Tuning a minibinder against a MarR family regulator

The target is a MarR family transcriptional regulator, a DNA-binding protein from Alphaproteobacteria.

Target sequence: MNSPDPAPPLPDRRDSVGYLTNWAARLLAKAMDDRLGPLGLASGYLPVFFALAGGAEMTQRDLAKLAAIEQPTMAATLARMERDGLVTRRPSPHDGRSALVALSAQAMQRVPDVVAAVADINGRALAGLSANEAAALRNALRTVIGNLEPGADTDPA

The starting design is a 66-residue minibinder: MKEIKTKEEARKEFEKLLEENKDDLSDKRVKRARRNQEKNLKELGPQGTIRYYLAVIELVKHFGID

Co-folded model of the target and the binder:
């Protein structure tokens, strides 16, 4: 029997965009941590790997801005990565109070493993979707992010 | 995966990818970063360097414009 009334659905909480995206994000992070843990890596290291792969060097402040991560969280992440031998620091030639962060040789050797892990987890997450459906999902997520992101409006170069 | 025969071939392919995506990556930042990595790349050796550059190319493709 079809309901004729436009009464708003009272969806299961699993139908809300906010609930679904937060749940998916937690599951993706857990799956990535499980995949990276045997390699001595954590999903929280990924923004630093992405920013510094290819040989970039930058300060903690610039890393946090690039990755859209709060400064205290980036500081804690870099401290863990430095303890694990994955980043090195050297004094910035442009500002003696700051240090440039770079991937160590050990971390550079692991970049192929990071790439494989990202490909594996993203592939598992999208399994069963057609190429068009996966593209539509990514585009929808970009729209949601754009709608919610503060200060997205800005900077004429 | 197709084997790259020399370190120079890998470097050339990496430079081509950087040029194709240069709006996402500053040429000056890339040149400086590559020079600063010379010691690390020697530690990786020729095959490690090739694998590193190929992996970076995949990251750029997946997290760049494409």
């Amino acid at each position: 029997m079809n309901s004729p009334d436009p009464a708003p659905p009272l969806p299961d909480r699993r139908d809300s965009v906010g609930y679904l995206t937060n749940w998916a994000a937690r599951l993706l992070a857990k799956a990535m941590d499980d995949r990276l843990g045997p390699l001595g890596l954590a999903s929280g290291y990924l923004p630093v790997f992405f920013a510094l792969a290819g040989g970039a060097e930058m300060t903690q402040r610039d890393l946090a801005k690039l990755a859209a991560i709060e400064q205290p969280t980036m500081a804690a992440t870099l401290a863990r990565m430095e303890r694990d031998g994955l980043v090195t620091r050297r004094p910035s030639p442009h500002d003696g109070r700051s240090a440039l962060v770079a991937l160590s040789a050990q971390a550079m050797q692991r970049v192929p493993d990071v790439v494989a892990a990202v490909a594996d987890i993203n592939g598992r997450a999208l399994a069963g979707l057609s190429a068009n459906e996966a593209a539509a999902l990514r585009n929808a997520l970009r729209t949601v992010i754009g709608n919610l992101e503060p200060g997205a409006d800005t900077d004429p170069a | 995966m197709k084997e790259i025969k020399t370190k120079e071939e890998a470097r050339k392919e990496f430079e081509k990818l950087l040029e194709e995506n240069k709006d996402d990556l500053s040429d000056k930042r890339v040149k400086r970063a590559r020079r600063n990595q010379e010691k690390n790349l020697k530690e990786l050796g020729p095959q490690g360097t090739i694998r590193y550059y190929l992996a970076v190319i995949e990251l750029v493709k997946h997290f760049g414009i494409d």

The site on the target is largely nonpolar. Its helices supply Phe50, Ala53 and a stretch from Ala105 to Asn122, while a loop at Gly54, Gly55 and Ala56 offers exposed backbone. The binder meets this surface with its second and third helices.

All structures and binding effects here are computed rather than measured, and they may be mistaken. Each design adds mutations to the baseline, the best binder so far. Mutations always refer to the binder.

The short version for Tyr53Asn: likely better binding. Position 53 lies in the binder's third helix, and neither the aromatic tyrosine nor the smaller asparagine keeps in touch with the target. The contacts do not explain the gain, which may be indirect. This design becomes the baseline.

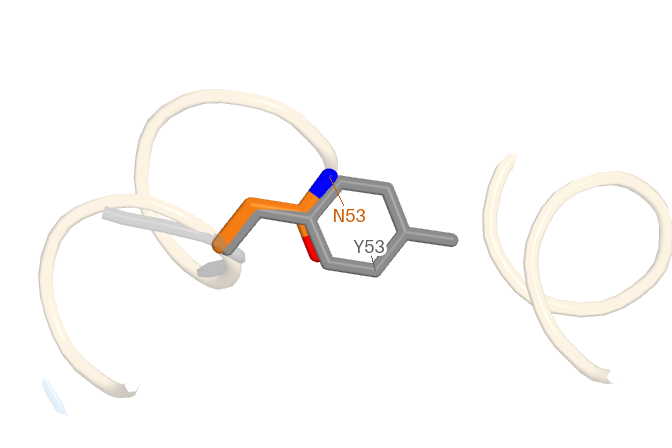
Tyr53Asn, with the old side chain in gray and the new in orange; target residues, blue in these close-ups, are too distant to appear here. Dashes in these pictures mark polar contacts in a single prediction; the text counts only contacts that most of the models share.

With Ala55Met in place, predicted binding is far weaker than for the baseline. The alanine, in the third helix, rests against the target's Val111 and Pro112, whereas the methionine variant cannot be placed reliably. The likely lesson is that a methyl group fills the available space and a longer side chain holds the helices apart. Alanine stays.

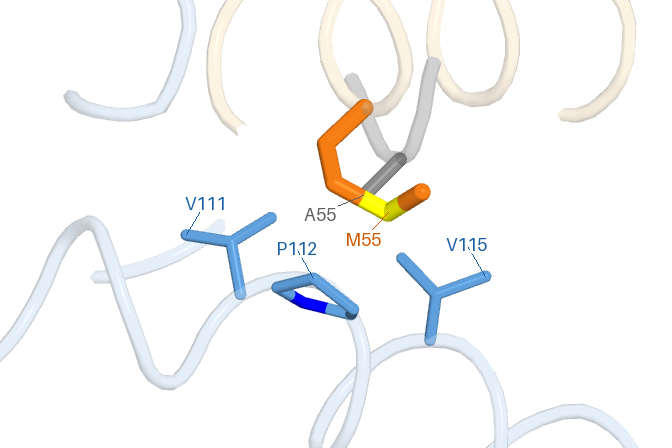
Ala55Met beside the target's Val111, Pro112 and Val115.

The complex with the Arg29Leu variant is predicted to be tighter than the baseline complex. The arginine, in the second helix, only grazes the target's Ala53 and Gly54, and the leucine makes no lasting contact. Nearby, the binder's Tyr52 moves a hydrogen bond from the backbone of the target's Gly54 to that of Ala53, and now leans on Ala53 too. Removing the long, charged side chain may let the tyrosine settle better. Leu29 joins Asn53 in the baseline.

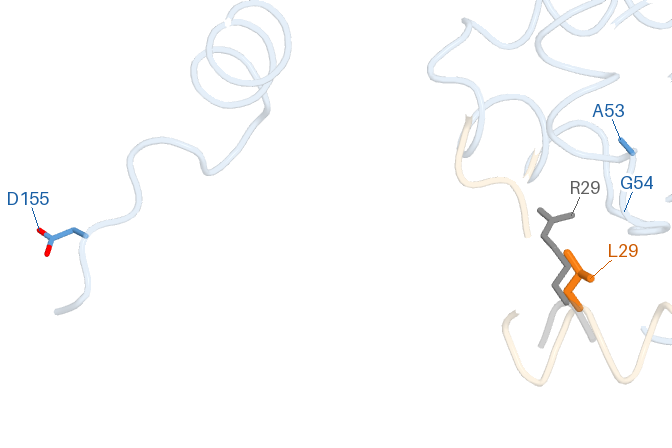
Arg29Leu with the target's Ala53, Gly54 and Asp155.

The binder bearing Phe14Leu is expected to hold the target about as well as the baseline. This position is in the first helix, and neither residue engages the target. One hydrophobic side chain appears to substitute for the other, and the mutation is not kept.

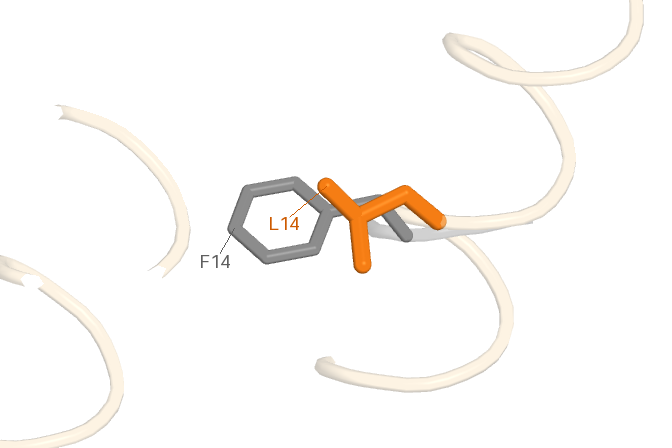
Phe14Leu, with no target residue near enough to show.

Leu54Ile leaves predicted binding essentially unchanged. Although it sits in the third helix among interface residues, position 54 has no regular contact with the target in either form. Exchanging these isomers changes shape while preserving size and hydrophobicity. The baseline keeps leucine.

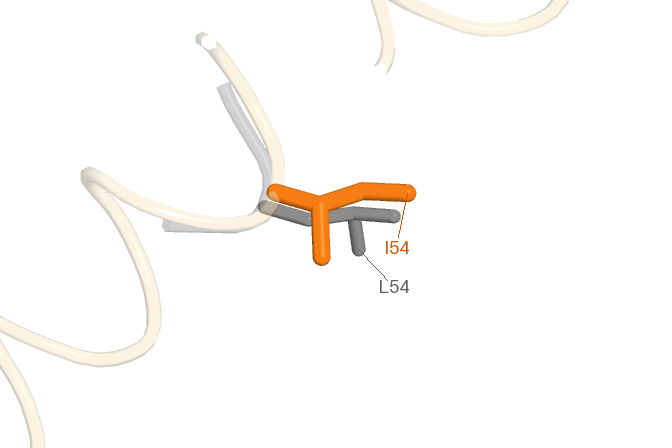
Leu54Ile, with no target residue in view.

For Leu59Phe, the short version is likely no change in binding. The leucine, in the third helix, contacts the target's Phe50 and Val115. Phenylalanine keeps both and adds Ala53, Val111 and Val114, but the binder's Phe63 loses its contact with the target's Phe50. The gains and the loss may cancel, so touching more residues need not improve a design. The baseline is unchanged.

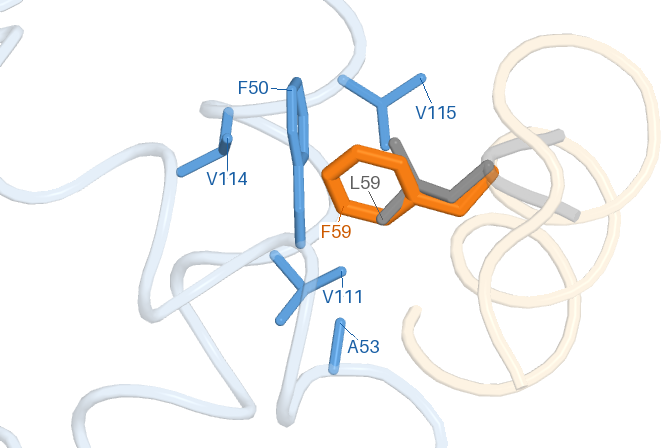
Leu59Phe among the target's Phe50, Ala53, Val111, Val114 and Val115.

With Leu44Tyr in place, computed binding is much weaker than for the baseline. The leucine, in the second helix, nestles against the target's Ala105, Met108 and Gln109. Tyrosine retains only Gln109, and a contact gained between the binder's Ala55 and the target's Val115 does not compensate. A broad, rigid ring seems a poor match for this shallow patch, and the design is dropped.

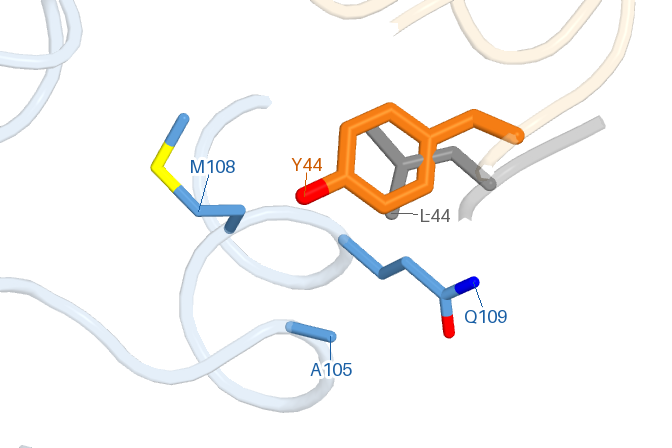
Leu44Tyr next to the target's Ala105, Met108 and Gln109.

The Arg32Trp variant is predicted to form a far looser complex than the baseline. From the second helix, the arginine donates a hydrogen bond to the backbone of the target's Gly54 and lies along Gly55 and Ala56. Tryptophan yields no trustworthy model of the complex. Its bulky rings probably cannot copy arginine's flexible reach toward the loop, so Arg32 remains.

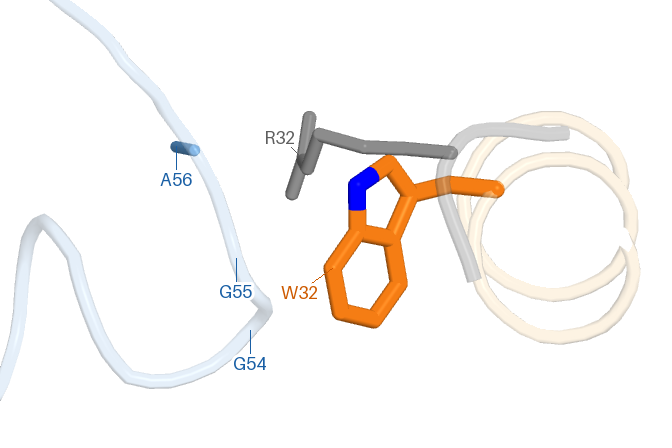
Arg32Trp at the target's Gly54, Gly55 and Ala56.

The binder bearing Leu44Tyr/Arg51Gly/Leu59Phe/Phe63Tyr is expected to bind far worse than the baseline. Its position on the target is too uncertain to read new contacts. In the third helix, glycine replaces an arginine that brushes the target's Pro112, and a hydroxyl is added to the ring that meets the target's Phe50 and Val118. Leu44Tyr is very damaging alone and could account for the result, while Leu59Phe alone is neutral. The other mutations cannot be judged separately, and none is kept.

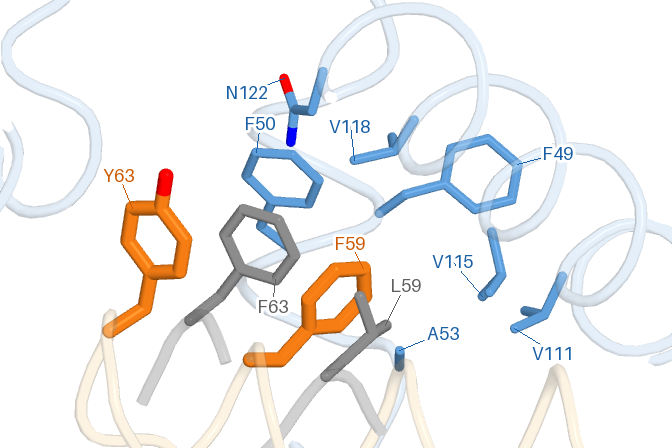
The Leu59Phe/Phe63Tyr part of this design, with the target's Phe49, Phe50, Ala53, Val111, Val115, Val118 and Asn122.

Leu44Glu sharply weakens predicted binding. The leucine's fit against the target's Ala105, Met108 and Gln109 gives way to a complex with no dependable arrangement. Burying a carboxylate on this mostly nonpolar patch would be costly. Together with the tyrosine result, this suggests that position 44 needs both hydrophobicity and a suitable shape. Leucine stays.

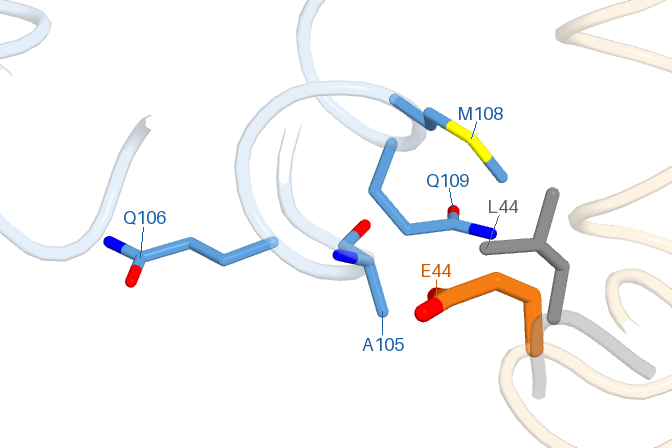
Leu44Glu with the target's Ala105, Gln106, Met108 and Gln109.

In short, Arg32Glu/Leu44Glu/Val56Pro/Leu59Val likely binds much worse. No credible binding geometry emerges, and Leu44Glu alone could explain that. The other mutations carry their own risks: glutamate cannot donate arginine's hydrogen bond, proline tends to disrupt a helix and here replaces a valine touching the target's Gly54, and Val59 has less reach toward the target's Phe50 and Val115. The design is discarded.

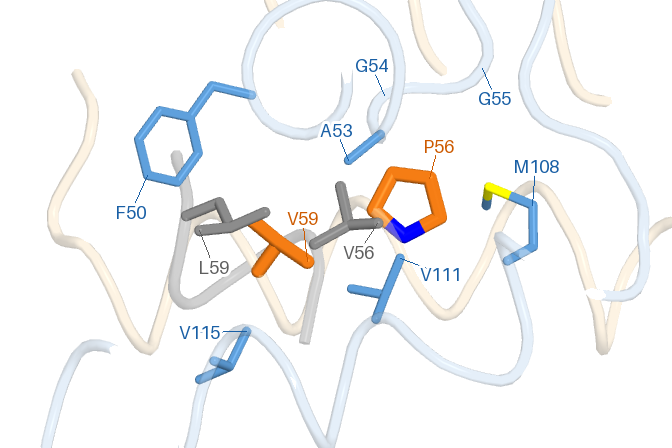
The Val56Pro/Leu59Val part of this design, with the target's Phe50, Ala53, Gly54, Gly55, Met108, Val111 and Val115.

With Arg32Asn in place, modelled binding is weaker than for the baseline. Asparagine only skims the target's Gly54, Gly55 and Ala56, and the hydrogen bond to Gly54 disappears. The binder's Tyr52 also loses its bond to the target's Gly55 backbone, and the binder's Val56 leaves Gly54. Asparagine can donate hydrogen bonds but is probably too short to do so here. Arginine is retained.

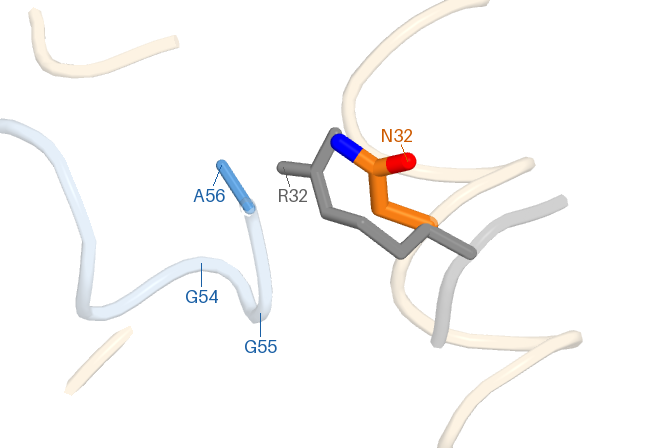
Arg32Asn facing the target's Gly54, Gly55 and Ala56.

The complex with the Asp27Lys/Gly48Ala/Leu54Ile/His62Asn variant is predicted to be tighter than the baseline complex. Position 27 in the second helix and positions 54 and 62 in the third stay clear of the target before and after. Ala48, also in the third helix, makes a faint new contact with the target's Gln109, and the binder's Asn40 gains one with the target's Met108. Alanine favors a helix more than glycine does, which might help, but no mutation can be singled out, and Leu54Ile was neutral alone. The whole set enters the baseline.

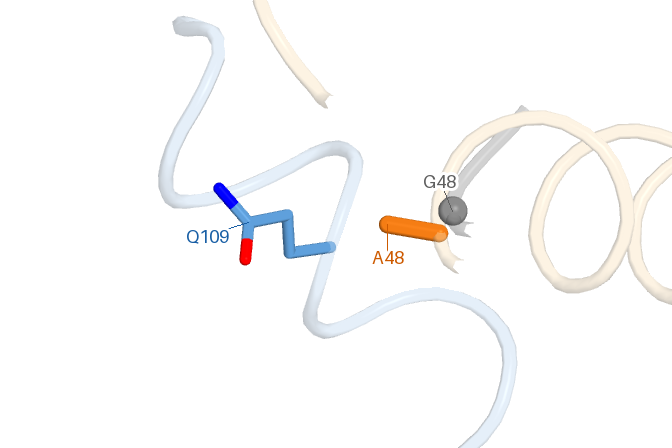
The Gly48Ala part of this design, near the target's Gln109.

The binder bearing Arg32Ile is expected to grip the target less well than the baseline. Isoleucine touches the target's Gly55 but gives up Ala56 and the hydrogen bond to Gly54. The binder's Glu58 also parts from the target's Val115. As the tryptophan and asparagine designs suggest, this position seems to need length, flexibility and a hydrogen-bond donor together. The mutation is rejected.

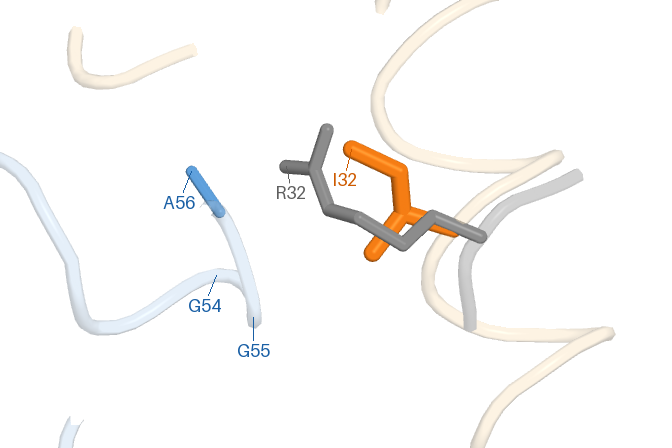
Arg32Ile alongside the target's Gly54, Gly55 and Ala56.

Asn40Ser/Leu44Met/Arg51Glu/Tyr52His weakens predicted binding. Serine has only a slight hold on the target's Met108, methionine preserves the leucine's contacts, and position 51 still just brushes the target's Pro112. Histidine keeps the target's Met108 and Val111 but trades the tyrosine's backbone hydrogen bonds with Ala53 and Gly55 for one with Gly54. The binder's Asn36 and Val56 newly reach the target's Gly55 and Ala53, respectively. The smaller residues at 40 and 52 are plausible causes of the loss, though neither is tested alone. The baseline stands.

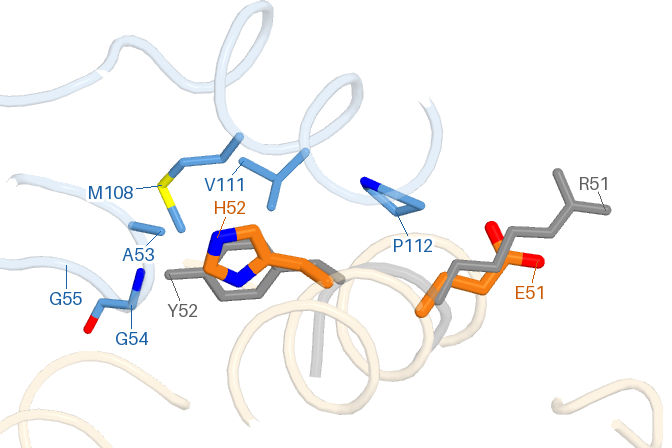
The Arg51Glu/Tyr52His part of this design, with the target's Ala53, Gly54, Gly55, Met108, Val111 and Pro112.

The short version for Ile65Lys: likely much worse binding. The isoleucine, in the binder's terminal loop, lies against the target's Phe50, while lysine makes no sustained contact. The binder's Val56 picks up the target's Ala53, but that does not offset the loss. Even near the chain's end, a hydrophobic residue covering Phe50 appears to matter, and isoleucine stays.

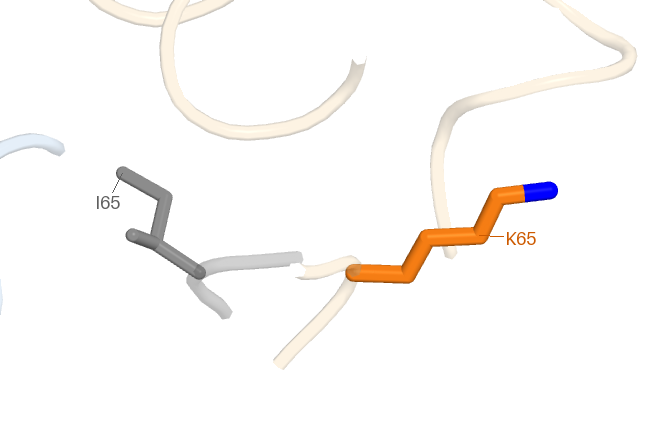
Ile65Lys, with the old binder overlaid on the new pose and no target residue close enough to draw.

The best design overall carries Asp27Lys/Arg29Leu/Gly48Ala/Tyr53Asn/Leu54Ile/His62Asn. It is predicted to bind far better than the starting design, and its interface is modelled with confidence.

Final sequence: MKEIKTKEEARKEFEKLLEENKDDLSKKLVKRARRNQEKNLKELGPQATIRYNIAVIELVKNFGID

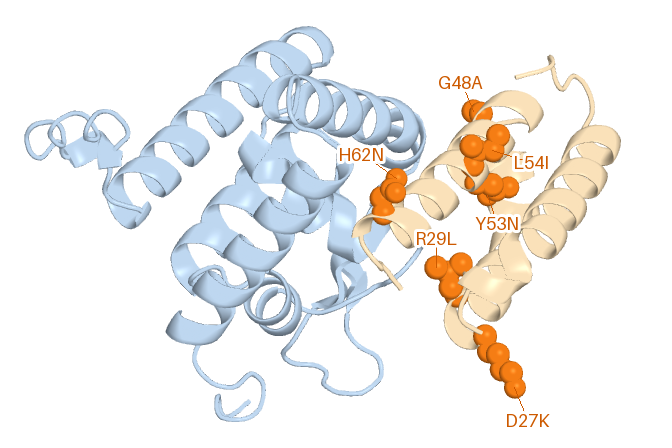
The whole final complex, with the target in pale blue, the binder in pale orange and the side chains that differ from the start as orange spheres.

The predictions favor a binder that covers this target's nonpolar surface closely and hydrogen bonds to the backbone in and beside its glycine loop. On the binder, Arg32 supplies a long, flexible donor for the target's Gly54, and Tyr52 bonds to the target's Ala53 and Gly55 while resting on Met108 and Val111. Position 44 suits an aliphatic leucine against the target's Ala105, Met108 and Gln109, and position 55 suits a small alanine against Val111, Pro112 and Val115. The binder's Leu59, Phe63 and Ile65 give the target's Phe50 a hydrophobic cover, with phenylalanine also tolerated at 59. The binder's Asn40, Val56 and Glu58 add supporting contacts.

The models argue against a longer side chain at 55, an aromatic or acidic one at 44, lysine at 65, and short or bulky replacements for Arg32. The predicted gains all come from mutations at the edge of the interface or away from it, with the main contact residues left intact.